# Tuning a minibinder against ribosomal protein uL24

The target is uL24, a protein of the large ribosomal subunit, here from the Parcubacteria group. The sequence may cover just one domain of it.

Target sequence: MKIKKGDNVLVIAGKDRGRKGKVLQALPKEQRVVVEGMNMRKRHTKPRRQGQKGQIVEKPAAFAISNVKLICEKCGKAVRVGYRVEEENKYRICKKCGAQV

The binding site lies mainly along two strands and their acidic connecting turn, with help from the target's N-terminus. The binder is a 93-residue helical miniprotein.

Starting binder: GEEEVERAARELRRAARAAGIDDADVVRDNARRLLRFLFRRGADTAEEIERIFRRHFRLMFDDEDVERIEASPELRRARDRLLRAVIRVVLRR

Folding the sequences together gives this model.
Amino acid sequence: MKIKKGDNVLVIAGKDRGRKGKVLQALPKEQRVVVEGMNMRKRHTKPRRQGQKGQIVEKPAAFAISNVKLICEKCGKAVRVGYRVEEENKYRICKKCGAQV
Amino acid sequence: GEEEVERAARELRRAARAAGIDDADVVRDNARRLLRFLFRRGADTAEEIERIFRRHFRLMFDDEDVERIEASPELRRARDRLLRAVIRVVLRR
């Protein structure tokens, strides 16, 4: 999967379209990502002590990787990523400027 | 010659794009890199060329897309046509 944990991405589809965020988790088998601040869902936490109410917190939920593009640090654009294969190694490249990402 | 590899790489790119494989756009460039690597290494048997080709081919794609290619007779045939072209070009030199 071409998007990794720690990447800065632009959401290009869905309710968060146009927003940027850091990838918190990549899920290659599902072709999904969790992005900071995106696809937020409310969740009730378990009470820490008997008799306490749980809290409502918001957590980002996974969504389809097709809804994001990488923000290339060299050219500053939201780009698709490709693989360059050299001497039995591969690394990610920006498809717009060719820089390693 | 190298036109044969280029043609086979375009056919693979077309089939992979039709199957929704994102890496299709870089197949031709990676095929050229593979040819240069095989020439520099001095690979001179079909067996060695095939071994190197299969390793490099897997690196061109996400692991998930490799699985899709292996499950598709059409994509396997396109890959095999590229392999045969690469073998012919490398051994002919």
């Amino acid at each position: 999967m071409k998007i990794k944990k720690g990447d800065n991405v632009l959401v290009i589809a869905g309710k968060d379209r146009g927003r940027k965020g850091k990838v918190l988790q990549a899920l290659p088998k599902e072709q999904r990502v969790v992005v900071e601040g995106m696809n937020m869902r409310k969740r009730h936490t378990k009470p820490r002590r008997q008799g306490q109410k749980g809290q409502i917190v918001e957590k980002p939920a996974a969504f389809a990787i097709s809804n994001v593009k990488l923000i290339c640090e060299k050219c500053g654009k939201a780009v698709r990523v490709g693989y360059r294969v050299e001497e039995e190694n591969k690394y990610r490249i920006c498809k717009k400027c060719g820089a390693q990402v | 010659g190298e036109e044969e590899v280029e043609r086979a790489a375009r056919e693979l790119r077309r089939a992979a794009r039709a199957a929704g494989i994102d890496d299709a756009d870089v197949v031709r460039d990676n095929a050229r890199r593979l040819l240069r690597f095989l020439f520099r290494r001095g690979a001179d048997t079909a067996e060695e060329i095939e071994r190197i080709f299969r390793r490099h081919f897997r690196l061109m794609f996400d692991d998930e897309d490799v699985e899709r290619i292996e499950a598709s007779p059409e994509l396997r045939r396109a890959r095999d046509r590229l392999l045969r072209a690469v073998i012919r070009v490398v051994l002919r030199r």

Binder helices 2 and 3 face the target stretch from Tyr83 to Lys95, while the loop after helix 3 reaches target Met1 and Lys2. All structures and binding changes described here come from a computer model's assessment of each variant's interface, not from experiments.

## 1. I49V

Binder Ile49, in helix 3, has no consistent contact with the target. On shortening it to valine, predicted affinity rises, and this variant becomes the current lead. Val49 makes no consistent contact either, so the interface offers no direct explanation.

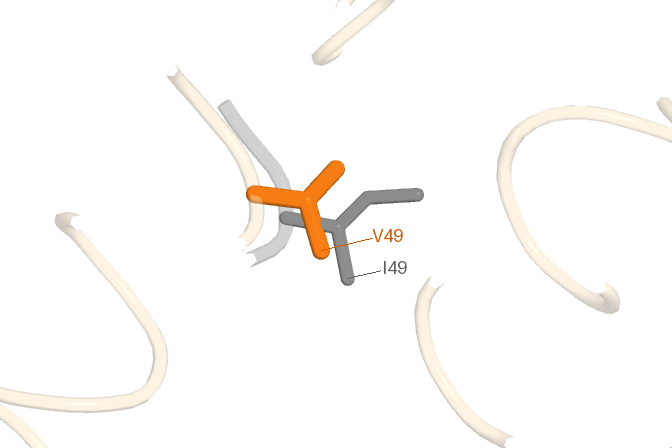
I49V, with the old side chain gray and the new one orange; target residues, blue in these close-ups, are too distant to appear here. The close-ups each come from a single predicted structure, whose polar contacts are dashed; the text follows the consensus of the predictions, so the two can differ.

## 2. M60E and E64L

Binder Met60 in helix 3 grazes target Tyr83 and Val85, while Glu64 in helix 4 brushes target Met1, Pro28, Lys29 and Gln31. With both replaced, the modelled interface deteriorates sharply, and the binder cannot be placed reliably. A new charge beside the nonpolar Tyr83 and Val85 side chains may be costly, although neither substitution is tested alone.

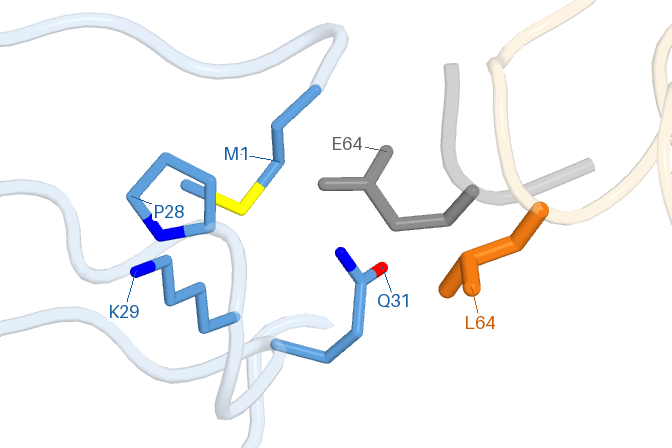
E64L near target Met1, Pro28, Lys29 and Gln31.

## 3. L59D and E64D

Binder Leu59 in helix 3 rests against target Val85, Glu88 and Lys90, and its backbone hydrogen-bonds to Lys90. Binder Glu64 only skims the edge of the site. Predicted affinity falls steeply when both become aspartate.

Asp59 keeps the Val85 and Lys90 contacts, but binder Arg55 loses its salt bridge to target Glu88, and binder Phe61 and Asp62 lose hydrogen bonds to target Lys90 and Met1, respectively. A short carboxylate probably covers Val85 poorly, though E64D may contribute.

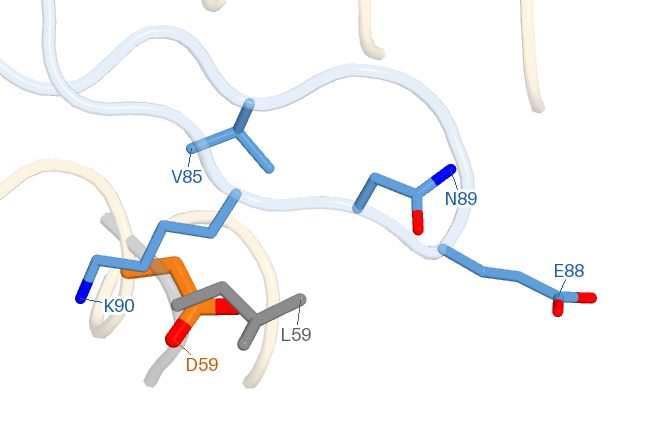
L59D beside target Val85, Glu88, Asn89 and Lys90.

## 4. R68A

Binder Arg68 sits in helix 4 without a lasting target contact. The modelled interface deteriorates when it is trimmed to alanine. Ala68 has no lasting contact either, so any cause is presumably indirect, perhaps involving the binder's own fold or charge.

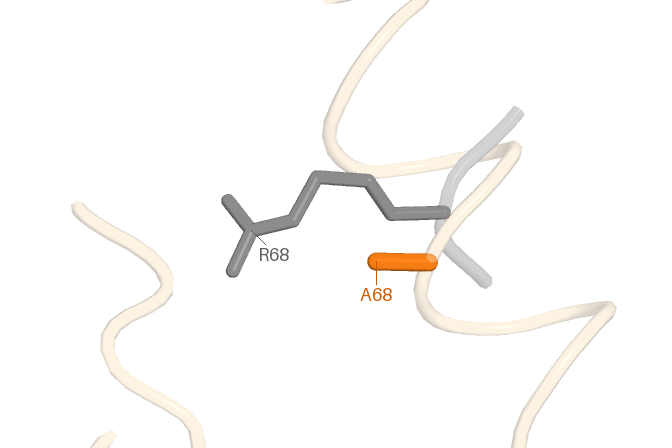
R68A, with no target residue near enough to show.

## 5. N30D and R33L

In binder helix 2, Asn30 hydrogen-bonds to the backbone of target Tyr83 and Val85, and Arg33 lies against target Arg84 despite their like charges. Predicted affinity falls heavily for this pair, and no dependable binding mode remains.

An asparagine amide can both donate and accept hydrogen bonds, which suits an exposed strand edge. Aspartate only accepts, a plausible problem, but the effect of Leu33 cannot be separated out.

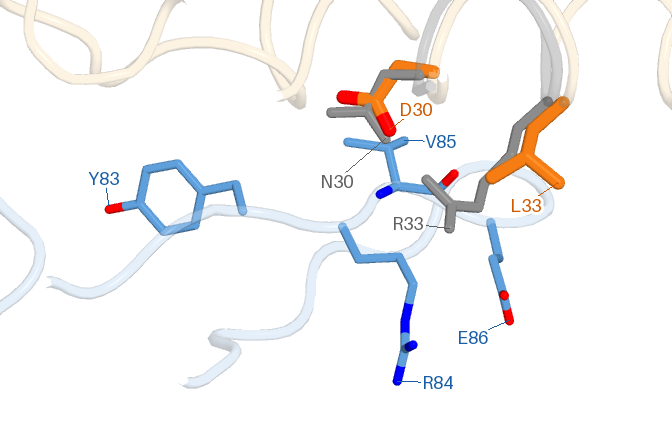
N30D and R33L overlaid on the earlier design's pose, by target Tyr83, Arg84, Val85 and Glu86.

## 6. R55N and R58W

Binder Arg55 forms a salt bridge with target Glu88, and its helix 3 neighbour Arg58 just reaches target Lys90. The modelled interface deteriorates badly, leaving the binder's position uncertain. Losing a positive partner for the acidic turn could be responsible, as could the bulk of tryptophan.

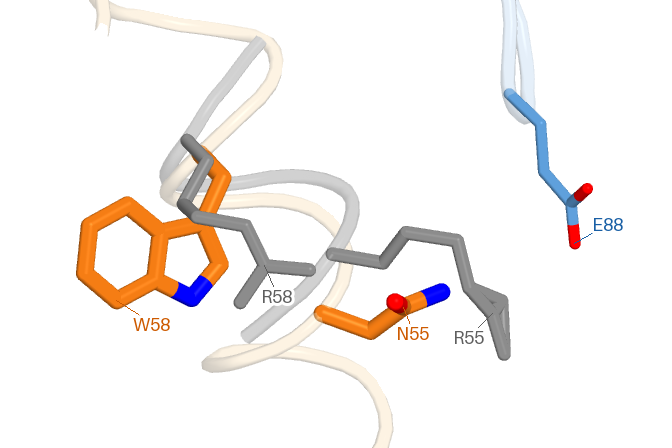
R55N and R58W with target Glu88.

## 7. V26L and N30V

Binder Val26 in helix 2 lightly touches target Tyr83, and Asn30, a turn away, bonds to the target backbone. Changing both makes predicted affinity fall sharply, with no trustworthy docked arrangement. Valine's side chain cannot form the amide's hydrogen bonds, which makes N30V a suspect.

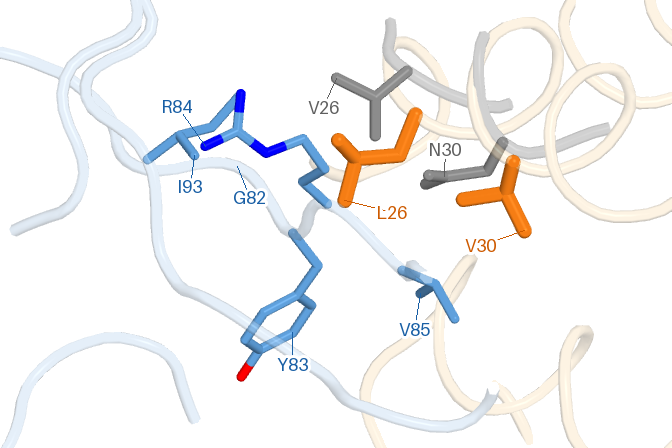
V26L and N30V overlaid on the earlier design's pose, by target Gly82 through Val85 and Ile93.

## 8. V26L

Here binder Val26, with its marginal contact to target Tyr83, becomes leucine on its own. The modelled interface improves, and V26L joins I49V in the current lead.

Leu26 settles against target Gly82, Tyr83 and Ile93, apparently reaching a nonpolar patch that valine is too short to cover. This also points to N30V as the damaging substitution in variant 7.

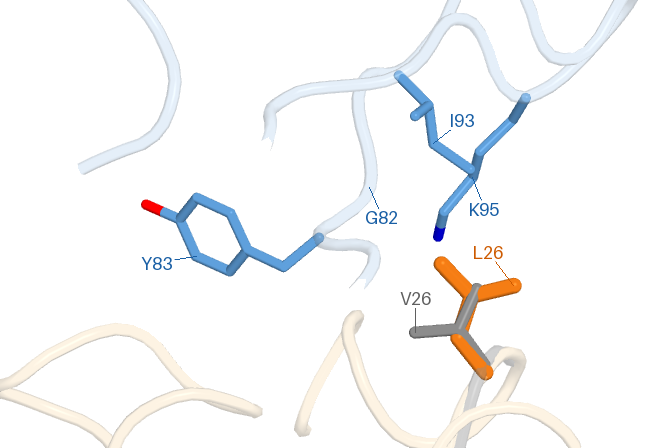
V26L among target Gly82, Tyr83, Ile93 and Lys95.

## 9. D23V and E64F

Binder Asp23 in helix 2 makes a salt bridge to target Lys2, while binder Glu64 sits loosely at the rim. With hydrophobic residues at both, predicted affinity falls.

Val23 lies against target Lys2 and Tyr83, and Phe64 meets target Gln31. Lys2 loses its salt bridges to binder positions 23 and 62 and gains one to Asp22. The added contacts seem not to repay the disturbed charge pairing.

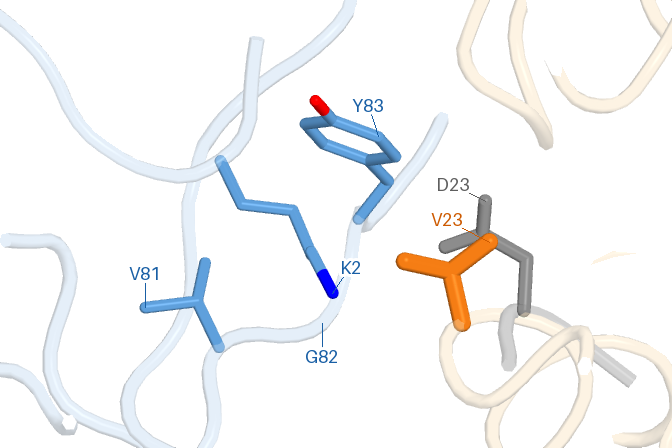
D23V near target Lys2, Val81, Gly82 and Tyr83.

## 10. L26D

Aspartate replaces binder Leu26, which covers target Gly82, Tyr83 and Ile93. The modelled interface deteriorates.

Asp26 gains a hydrogen bond to the Tyr83 backbone and a salt bridge to target Lys95, but gives up Ile93. Binder Asp22 and Asp25 also lose their bonds to Lys95. The new acid likely competes for a lysine that already has partners, while sacrificing nonpolar burial.

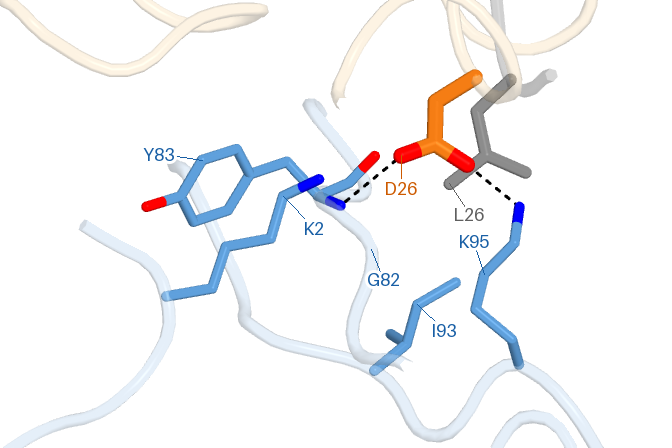
L26D with target Lys2, Gly82, Tyr83, Ile93 and Lys95.

## 11. R33P and F37H

Along binder helix 2, Arg33 leans on target Arg84, and Phe37 on target Glu87 and Glu88. Predicted affinity falls a long way, and the complex has no reliable geometry. Proline lacks the backbone NH that a helix needs and may distort this one, although His37 could also matter.

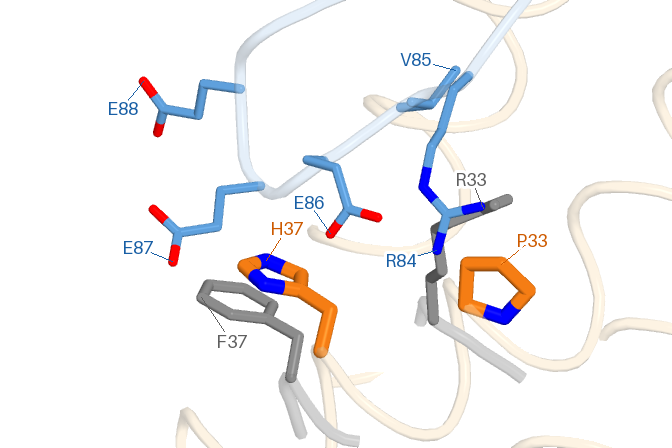
R33P and F37H along target Arg84 through Glu88.

## 12. R40Y and H56L

Binder Arg40 in helix 2 forms a salt bridge with target Glu87. His56, in binder helix 3, hydrogen-bonds to the Glu87 backbone and touches both Glu87 and Glu88. Predicted affinity rises, so both substitutions enter the current lead.

Tyr40 has no persistent target contact, and Leu56 rests on Glu88. Elsewhere, binder Arg33 gains a salt bridge to target Glu86 and Leu59 reaches target Asn89, while Leu26 leaves target Tyr83. A small resettling around the turn may explain the gain, but neither substitution can be credited alone.

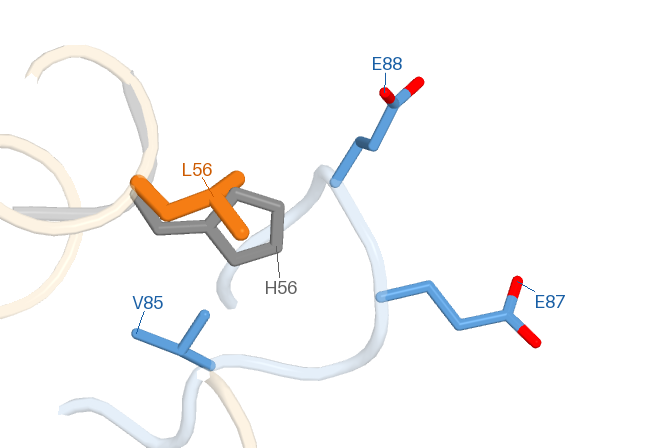
H56L beside target Val85, Glu87 and Glu88.

## 13. L59Q

Binder Leu59 now contacts target Val85, Asn89 and Lys90. With glutamine there, the modelled interface deteriorates.

Gln59 still touches Val85 and Lys90, but loses Asn89 and the backbone hydrogen bond to Lys90. The bridge from binder Arg33 to target Glu86 also goes. Together with variant 3, this suggests that position 59 needs a nonpolar side chain.

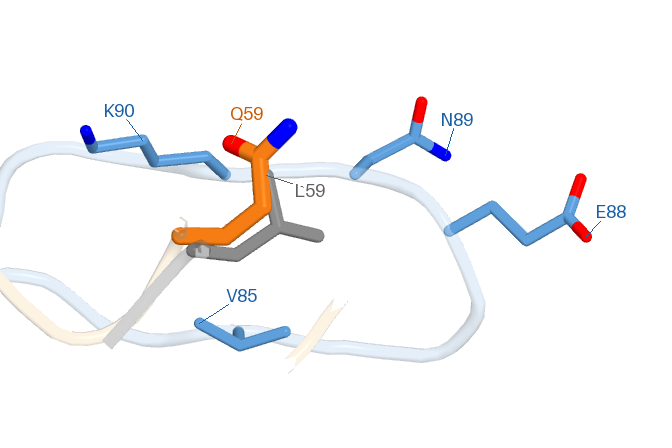
L59Q against target Val85, Glu88, Asn89 and Lys90.

## 14. D23F and E70L

Binder Asp23 pairs with target Lys2, whereas Glu70 in binder helix 4 has no regular partner on the target. A large fall in predicted affinity follows, with no convincing placement of the binder. The lost salt bridge and added ring at position 23 are the likelier cause, though E70L is not excluded.

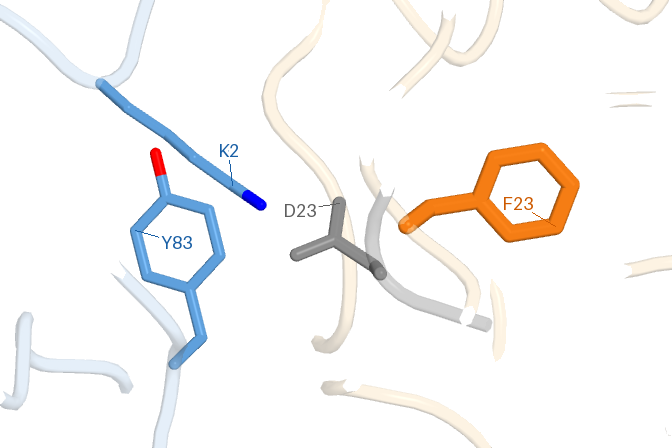
D23F next to target Lys2 and Tyr83.

## 15. D23Y

This variant changes only binder Asp23, the partner of target Lys2, to tyrosine. The modelled interface deteriorates severely, and the docking is again uncertain. An aromatic substitution here is therefore enough by itself. Since the valine-containing variant 9 suffers less, bulk probably adds to the cost of losing the charge.

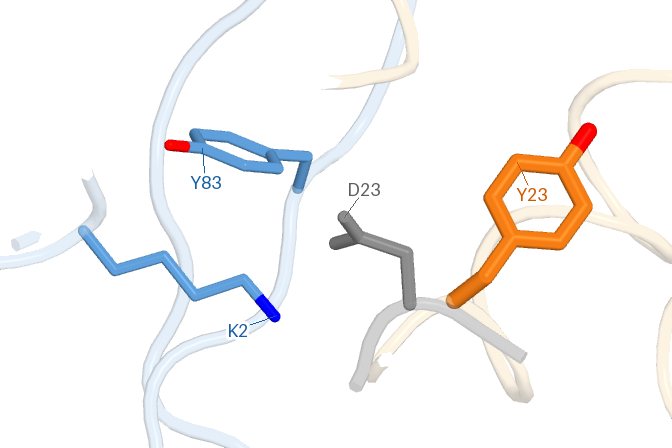
D23Y next to target Lys2 and Tyr83.

## 16. L26Y and D62V

Binder Leu26 sits on target Gly82 and Ile93. Asp62, in the binder loop, forms a salt bridge with target Lys2 and hydrogen-bonds to Tyr83 and the Met1 backbone. Predicted affinity falls far below that of the current lead.

Tyr26 keeps leucine's contacts and adds target Lys95. Val62 still touches Lys2 and Tyr83 but makes none of the polar bonds. Their loss is a likely cause, although tyrosine may also be too large for position 26.

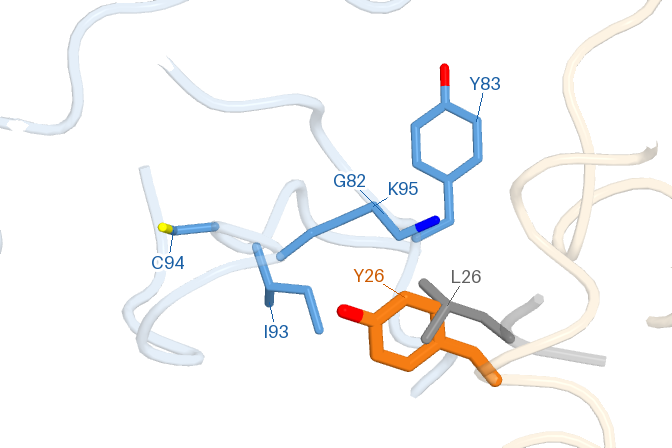
L26Y among target Gly82, Tyr83, Ile93, Cys94 and Lys95.

## 17. F37H and F61L

Binder Phe37 lies over target Glu87 and Glu88, and the backbone of binder loop residue Phe61 bonds to target Lys90. Replacing both makes the modelled interface deteriorate drastically, with no credible bound position.

Leucine retains the same backbone groups, so any harm from F61L may come through loop shape. His37 appears in this variant and in variant 11, but never alone, so its role stays unresolved.

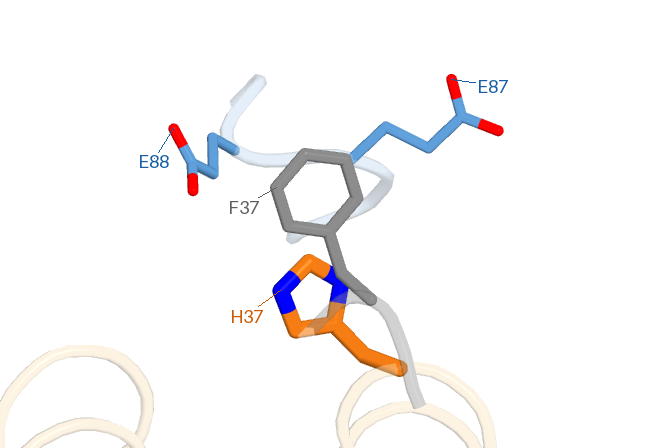
F37H by target Glu87 and Glu88.

## 18. E64N

Binder Glu64 makes only glancing contact with target Pro28 and Gln31. With asparagine, predicted affinity is essentially unchanged, and the current lead keeps glutamate. Asn64 brushes the same residues, suggesting that this rim position does not need its charge.

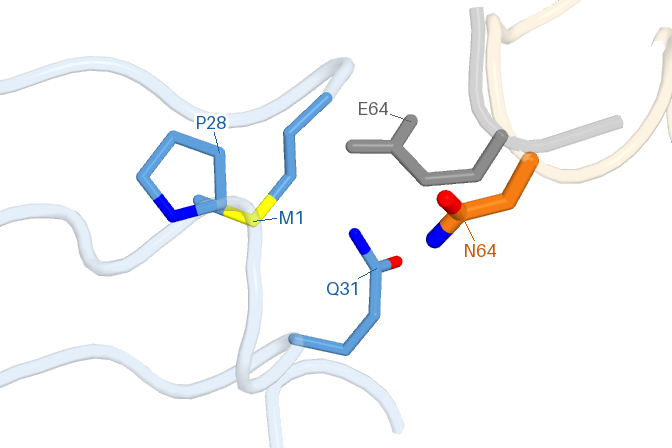
E64N near target Met1, Pro28 and Gln31.

## 19. L56F

Binder Leu56, which rests on target Glu88, is enlarged to phenylalanine. The modelled interface deteriorates greatly.

Phe56 touches target Val85 and Glu87 instead. Binder Leu26 regains target Tyr83, and binder Asp29 forms a salt bridge with target Arg84. These contacts do not explain the drop, though the larger, rigid ring may shift how the helices sit on the turn.

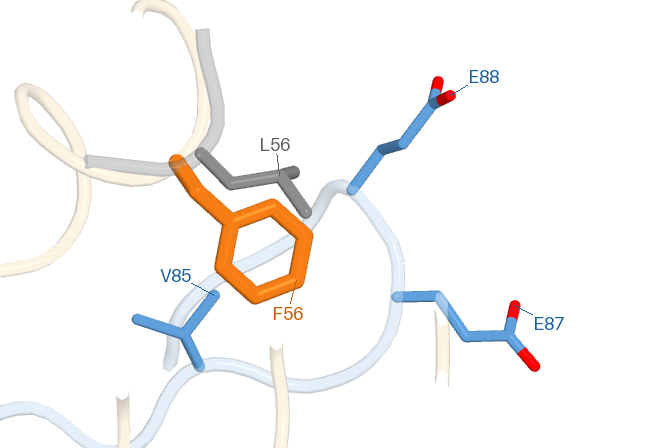
L56F beside target Val85, Glu87 and Glu88.

## What this target wants from a binder

The best design is variant 12, which carries I49V, V26L, R40Y and H56L. Its predicted affinity is far above that of the starting binder, and its interface is modelled with moderate confidence.

Final binder: GEEEVERAARELRRAARAAGIDDADLVRDNARRLLRFLFYRGADTAEEVERIFRRLFRLMFDDEDVERIEASPELRRARDRLLRAVIRVVLRR

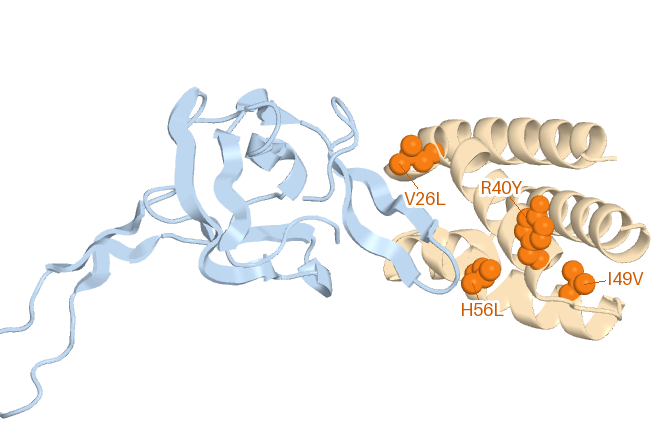
The final complex, with the target pale blue, the binder pale orange and the side chains changed from the start as orange spheres.

The predictions favor medium-sized aliphatic side chains around a polar anchor. Binder Asn30 supplies the anchor, an amide bonded to the backbone of target Tyr83 and Val85. Leucine suits binder position 26, over target Gly82 and Ile93, and position 59, against target Val85 and Lys90. At binder position 56, leucine is strongly preferred to phenylalanine.

Around that centre, they favor keeping complementary charges: binder Asp23 and Asp62 for target Lys2, Asp25 for target Lys95, and Arg33 and Arg55 for target Glu86 and Glu88. Binder Phe37 and Phe61 also look worth keeping. Most of this rests on modelled contacts or paired substitutions, with Asp23 the best supported.

The changes to avoid, by these predictions, are an aromatic at binder position 23, an acid at 26, a polar residue at 59 and loss of the amide at 30. Extra contacts alone do not ensure a better modelled interface, and binder positions away from the target, such as 49 and 68, can still move predicted affinity.